# A minibinder against the helical face of SdhE

A phenylalanine, the first of an adjacent pair, stands among acidic residues on a helix of SdhE, a bacterial FAD assembly factor. This helix and the loops near it are the target of the 84-residue helical minibinder reviewed here. All structures and outcomes come from computation, and none has been measured.

Target sequence: MATADCAEDAYTKDALLDASLFGKLRWRCRRGMLENDFFLERFFHQYAATLTVRQAECLQELMALADSDLLDVFLGRVKIGNVDPAMDRADMHALLALLQPKPETRP

Starting binder: SPEERRRIEEMIEALELFFEEYGQEYQDIVEAFVMLKARESSREDKLKFIRFFKKVLAHTSNETVKRFLRRVIRLLEADYAASQ

Folding the sequences together gives this model.
Amino acid sequence: MATADCAEDAYTKDALLDASLFGKLRWRCRRGMLENDFFLERFFHQYAATLTVRQAECLQELMALADSDLLDVFLGRVKIGNVDPAMDRADMHALLALLQPKPETRP
Amino acid sequence: SPEERRRIEEMIEALELFFEEYGQEYQDIVEAFVMLKARESSREDKLKFIRFFKKVLAHTSNETVKRFLRRVIRLLEADYAASQ
């Protein structure tokens, strides 16, 4: 399974997002609900140097959710697949794990 | 109003979750973001931010959240005064 196609796909989408595109993405991800913006700003601050094209694409998909649905997902009230089955994917789950608070970082 | 009360409760929940998970550095990041948004806002909207955060402060019992809100409200009031 580790064919040239698999390696090429991983290479292209796992490439780091260009710094100019990162700034534009960060600005475009601002919401009308501050609560959501807090999750997003923490994410952008923590992962600025390591954001990949794959993560950016997943994040843009999340931005299509209504603010209330997005907050419910960020707070862990609902699973992403129950909000939008098309987003029930490994790359989206990996991104959400970075956006959501992690229990092991609790004081 | 019922919608405002829900928004206040959701803000408290978000701040509690964030401060539970993240240290002082995240509080500084959120503060900077709030100030950026306030700077982009009309004088009327700046007052709405101040009033909203004062209501959130009045409804939370979490001391870490209270400390953060007092600091942000002070900064917002200074920004409002400077915007005259």

Each design applies one or two edits to the parent sequence, meaning the best design so far, and is judged against it.

## Along binder helix 1

With E20D, the modelled interface stays level. The edit shortens an acidic side chain on helix 1 by one carbon and keeps its charge. Neither this design nor the starting binder can be placed reliably on SdhE, so there are no contacts to compare, and Glu20 stays.

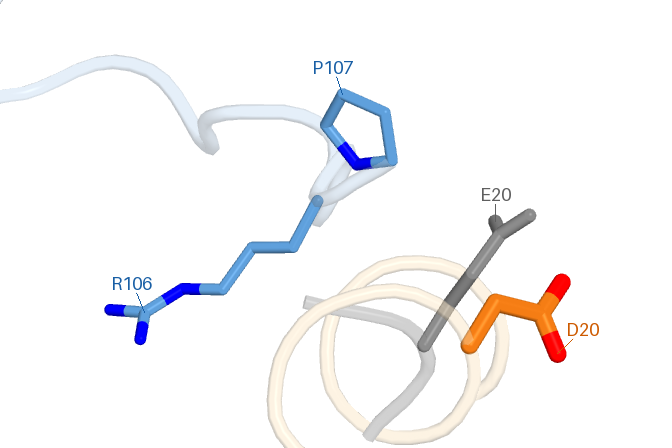
E20D near target Arg106 and Pro107, with the old side chain in gray, the new one in orange and target residues in blue. The close-ups each come from a single predicted structure, whose polar contacts are dashed; the text counts only contacts that most of the models share.

R7T and F19V together make no appreciable difference. Helix 1 gives up a positive charge and an aromatic ring for two small branched side chains. The binder's position remains uncertain, and neither edit is kept.

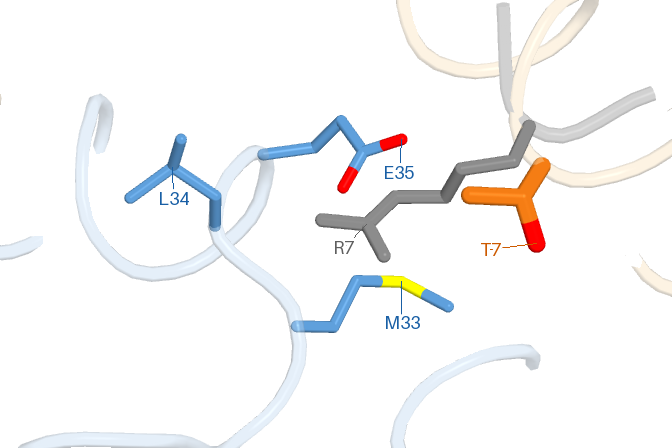
R7T, shown with target Met33, Leu34 and Glu35.

When R7Y is paired with M11F, the modelled interface deteriorates. Two flexible side chains on helix 1 become rigid rings, which may be harder to accommodate. There is no dependable arrangement in which to check that, or to separate the edits, and both are dropped.

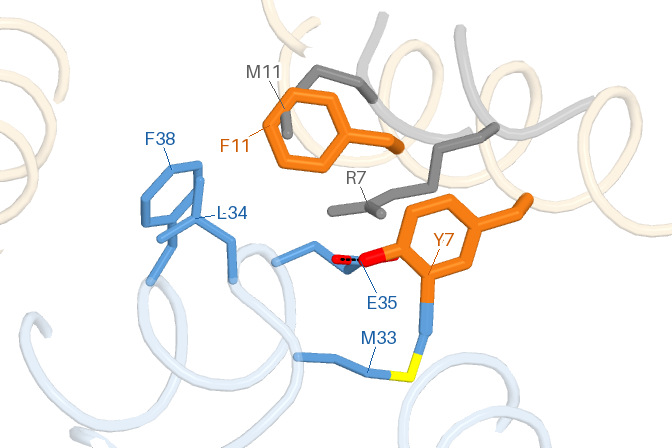
R7Y and M11F beside target Met33, Leu34, Glu35 and Phe38.

The charge reversal E21K leaves the modelled interface about as good as before. This design does take up a defined position, with the new lysine on helix 1 lying against target Pro101 and hydrogen bonding to its backbone. Those contacts bring no overall gain, so the starting binder remains the parent sequence.

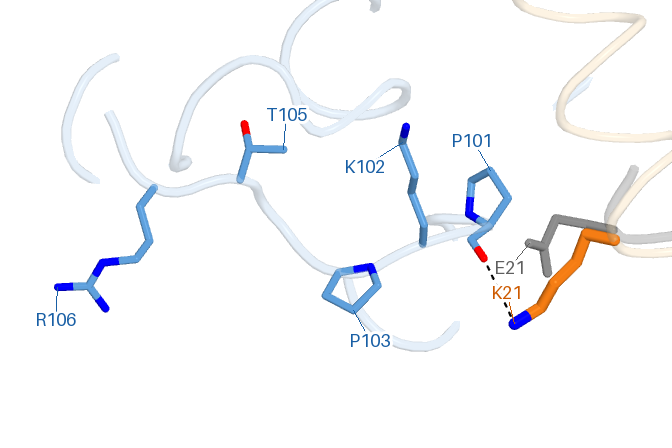
E21K alongside target Pro101, Lys102, Pro103, Thr105 and Arg106.

## Binder helix 2 and its neighbours

L36R improves the modelled interface. Where the parent sequence has no settled placement, this design docks with binder Arg36, on helix 2, in a salt bridge to target Glu41. Leucine cannot pair with a carboxylate, so the long, positive side chain plausibly helps locate the helix, despite the like charge of target Arg26 nearby. L36R is carried forward.

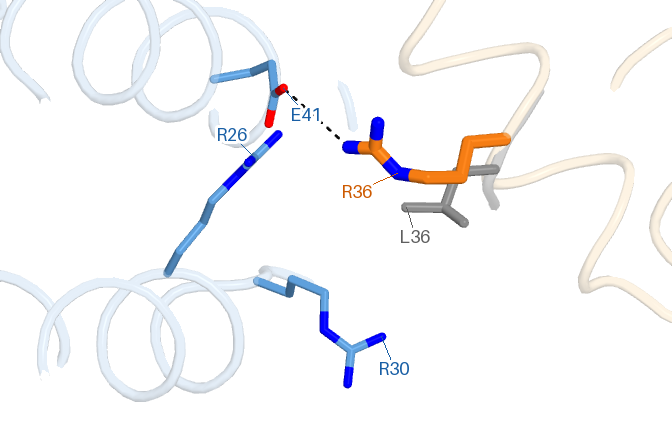
L36R with target Arg26, Arg30 and Glu41.

The modelled interface holds steady with Y26F. Binder Tyr26, on helix 2, rests against target Phe38 and Arg42, while phenylalanine keeps only the Arg42 contact. The hydroxyl that distinguishes the two rings appears to contribute little on balance, and the edit is not adopted.

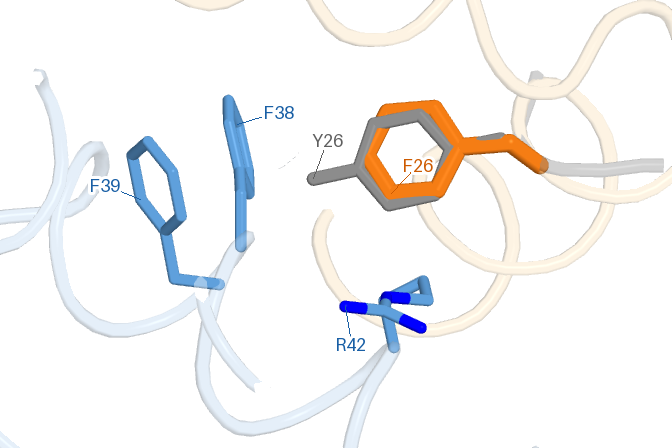
Y26F next to target Phe38, Phe39 and Arg42.

Combining E21D with F53I makes the modelled interface deteriorate. In the parent sequence, binder Glu21 lies along target Pro101 and Lys102 and forms a salt bridge with the lysine, while Phe53 on helix 3 only grazes target Leu34. The edited binder has no reliable placement. Aspartate may be too short for the bridge, or the lost ring may support the binder's own fold, but this design cannot distinguish the two. Both edits are discarded.

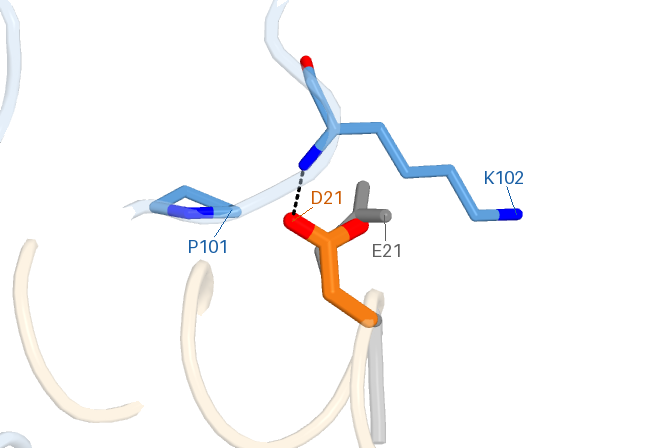
E21D beside target Pro101 and Lys102.

A58K has no real effect on the modelled interface. Neither alanine nor lysine at this helix 3 position makes a lasting contact with SdhE, which fits the outcome. Elsewhere, binder Ile29 loses its contact with target Glu41 at no evident cost. Ala58 is retained.

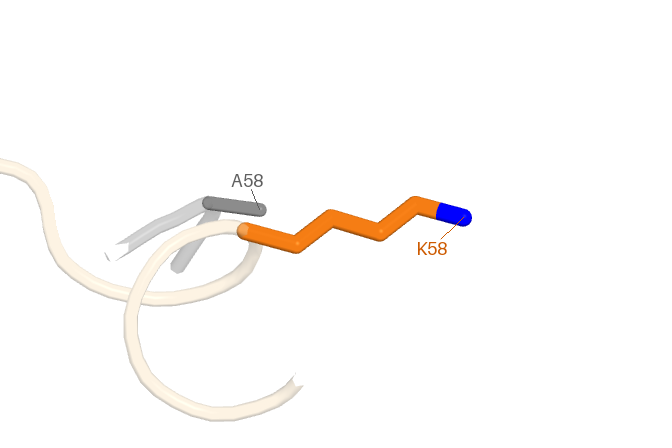
A58K, with no target residue close enough to be drawn.

## The charged borders of the site

With R7Y and E10M together, the modelled interface deteriorates. Helix 1 loses two salt bridges, from binder Arg7 to target Glu35 and from binder Glu10 to target Arg77. The tyrosine lies against target Met33 and Glu35, the methionine preserves a contact with target Leu71, and binder Met11 gains a backbone hydrogen bond to Glu35. Removing Glu10 also takes a negative charge away from Glu35. These changes apparently fail to offset the lost bridges or the added ring, and neither edit is kept.

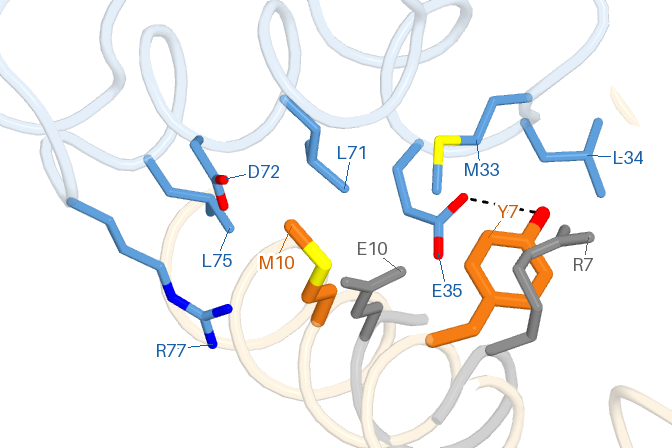
E10M and R7Y among target Met33, Glu35, Leu71, Asp72 and Arg77.

R7S on its own leaves the modelled interface essentially unchanged. Serine gives up the salt bridge to target Glu35 and scarcely reaches that residue, so the bridge seems dispensable. This suggests that the previous design suffers from losing Glu10, from adding tyrosine, or from the combination. The parent sequence keeps Arg7.

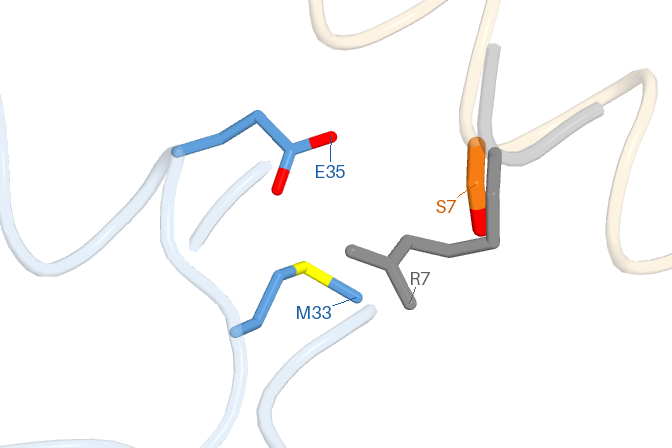
R7S near target Met33 and Glu35.

After E13V, the modelled interface is neither better nor worse. Binder Glu13, on helix 1, touches target Leu75 and pairs with Arg77. Valine keeps only the leucine contact, and binder Leu17 picks up target Pro107. Arg77 has another partner in binder Glu10, which may make this bridge redundant. The edit is left out.

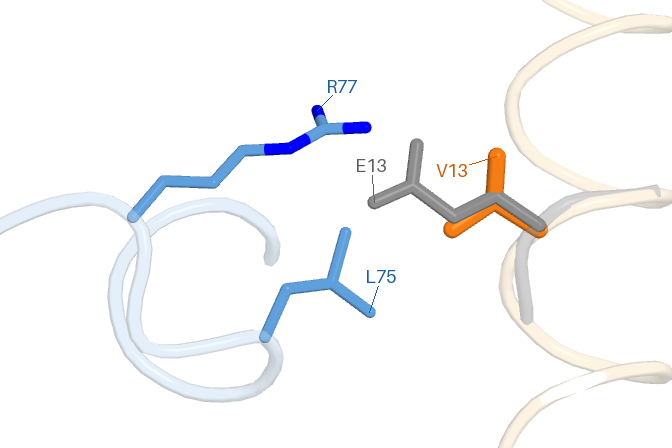
E13V with target Leu75 and Arg77.

The modelled interface deteriorates with R36Y. The salt bridge to target Glu41 goes, and the binder no longer settles into a clear position. Both leucine and tyrosine at position 36 leave the placement uncertain, which points to arginine's charge and reach as the useful features, more than its bulk. Arg36 stays.

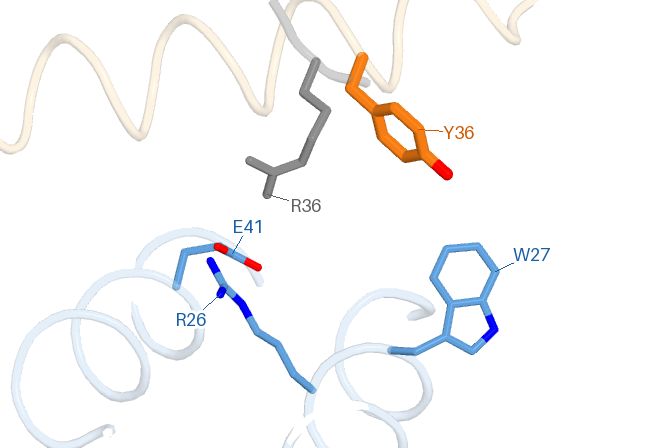
R36Y beside target Arg26, Trp27 and Glu41.

## Around target Phe38, Phe39 and Pro101

L17D causes the modelled interface to deteriorate. Binder Leu17, on helix 1, sits against target Pro101, whereas the aspartate design cannot be placed with confidence. A proline ring offers a nonpolar surface and no hydrogen bond donor, so a short, charged side chain is probably a poor partner for it. Aspartate also tends to destabilize helices. The edit is rejected.

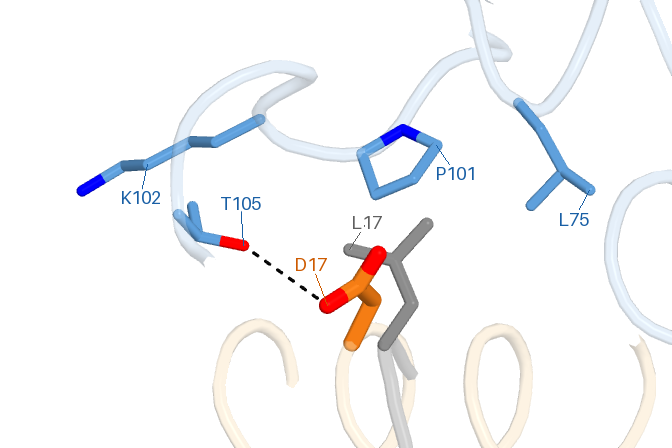
L17D among target Leu75, Pro101, Lys102 and Thr105.

With F18L, the modelled interface improves. Binder Phe18, on helix 1, contacts target Phe39 and Pro101, while leucine meets both Phe38 and Phe39. The smaller, branched side chain is still hydrophobic and seems to fit the paired rings better. The gain comes despite the loss of the contact between binder Ile29 and target Glu41, and F18L joins L36R in the parent sequence.

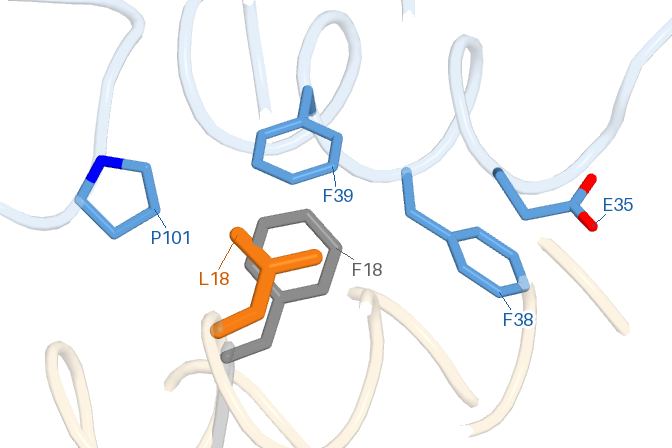
F18L with target Glu35, Phe38, Phe39 and Pro101.

Under L18R and Y22T, the modelled interface deteriorates sharply. In the parent sequence, Leu18 covers the target's phenylalanine pair, and Tyr22, a turn further along helix 1, hydrogen bonds to target Arg42 while lying against it and Pro101. With both replaced, no trustworthy placement remains. Arginine would bring a charge to a nonpolar patch, and threonine is probably too short to stand in for tyrosine. Either could account for the loss, and both are dropped.

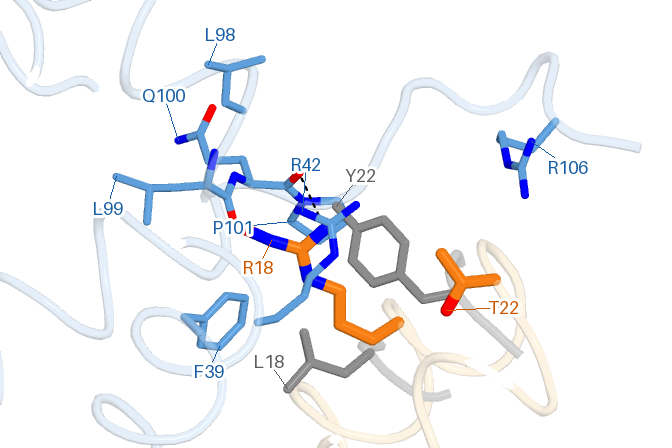
L18R and Y22T near target Phe39, Arg42, Gln100 and Pro101.

Y26A improves the modelled interface by a large margin. In the current parent sequence, binder Tyr26 hydrogen bonds to the backbone of target Phe38 and leans on Arg42. Alanine only brushes Arg42, but binder Ile29 now settles against target Glu41 and Arg42. Contacts from binder Arg7 to target Met33 and from binder Glu21 to target Lys102 are lost.

Removing just the hydroxyl makes no difference in the earlier Y26F design, so the ring's bulk is the likely obstacle: without it, helix 2 may seat more closely on the target helix. A side chain can make reasonable contacts and still be in the way. Y26A is carried forward.

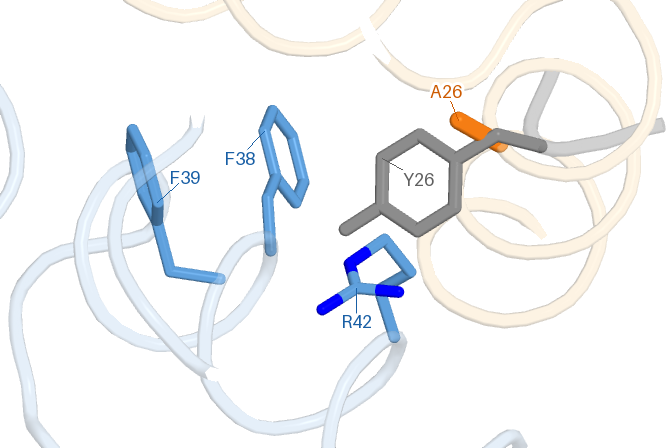
Y26A beside target Phe38, Phe39 and Arg42.

The modelled interface deteriorates markedly with M11N. Binder Met11, on helix 1, spans target Leu34, Glu35 and Phe38, whereas the shorter, polar asparagine makes only a glancing contact with Leu34. The whole binder shifts. Its Leu15 meets target Leu34, and its Tyr22 and Ala26 meet Phe38, but its Glu10 leaves target Leu71 and Asp72 and loses the salt bridge to Arg77. A long nonpolar side chain here appears to hold helix 1 in register, and Met11 stays.

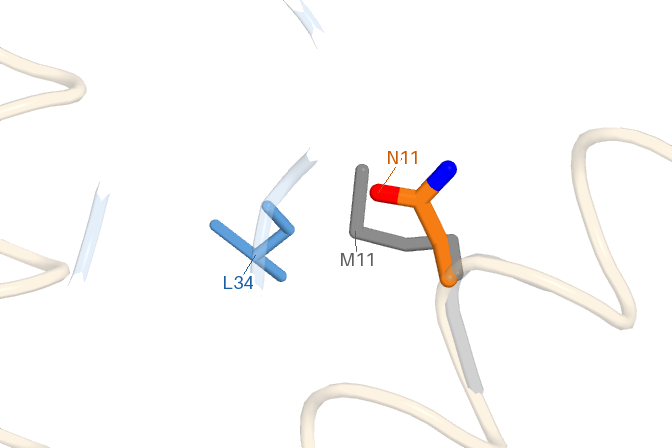
M11N near target Leu34, with the old binder laid onto the new pose.

F33V and F49M together improve the modelled interface. On helix 2, valine touches the same target residues as the phenylalanine it replaces: Asp37, Phe38 and Glu41. On helix 3, position 49 hardly reaches target Leu34 before or after. Elsewhere, binder Glu25 gains packing and a hydrogen bond with target His45, and binder Glu21 recovers its packing against target Lys102. Binder Arg36 is no longer close to target Arg26, and binder Met11 loses target Leu34.

Smaller side chains may let the helices settle differently, but the contacts at the edited positions do not explain the gain, and neither edit can be credited alone. Both are kept.

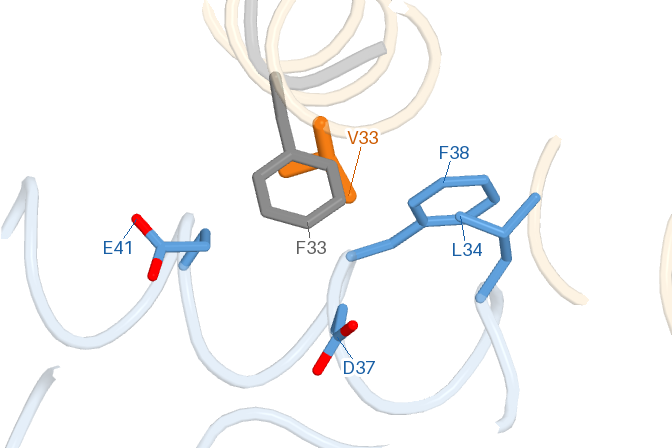
F33V with target Leu34, Asp37, Phe38 and Glu41.

## The interface as a whole

The best design carries F18L, Y26A, F33V, L36R and F49M. Its modelled interface is far better than that of the starting binder and is predicted with confidence.

Final sequence: SPEERRRIEEMIEALELLFEEYGQEAQDIVEAVVMRKARESSREDKLKMIRFFKKVLAHTSNETVKRFLRRVIRLLEADYAASQ

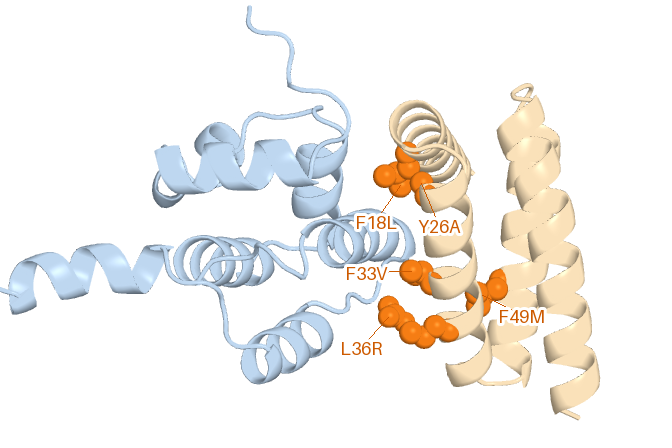
The whole final complex, with the target in pale blue, the binder in pale orange and side chains that differ from the start as orange spheres.

The predictions favor a nonpolar surface of moderately sized side chains around target Phe38, supplied here by binder Met11, Leu15, Leu18, Val30, Val33 and Val34. Binder Ala14 and Leu18 cover target Phe39, and Leu17 lies against target Leu75 and Pro101. Single edits support methionine over asparagine at binder position 11, leucine over aspartate at 17, and leucine over phenylalanine at 18. Position 26 does best with a small residue, apparently letting binder Ile29 reach the target helix.

Around this centre, the models favor complementary charges and hydrogen bonds. The clearest case is binder Arg36, which in the final design bridges to target Asp37 and Glu41. Binder Glu10 pairs with target Arg77, Glu21 with target Lys102, and Tyr22 hydrogen bonds to target Arg42. These are sensible to preserve, although the designs that deteriorate on replacing them all carry a second edit. The links from binder Glu25 to target His45 and from binder Glu40 to target Arg30 are untested, while the bridges from binder Arg7 and Glu13 can each be given up at little predicted cost.

The predictions argue against short polar or charged residues on the nonpolar face of helix 1, aromatic bulk at binder positions 18 and 26, and loss of the positive charge at position 36.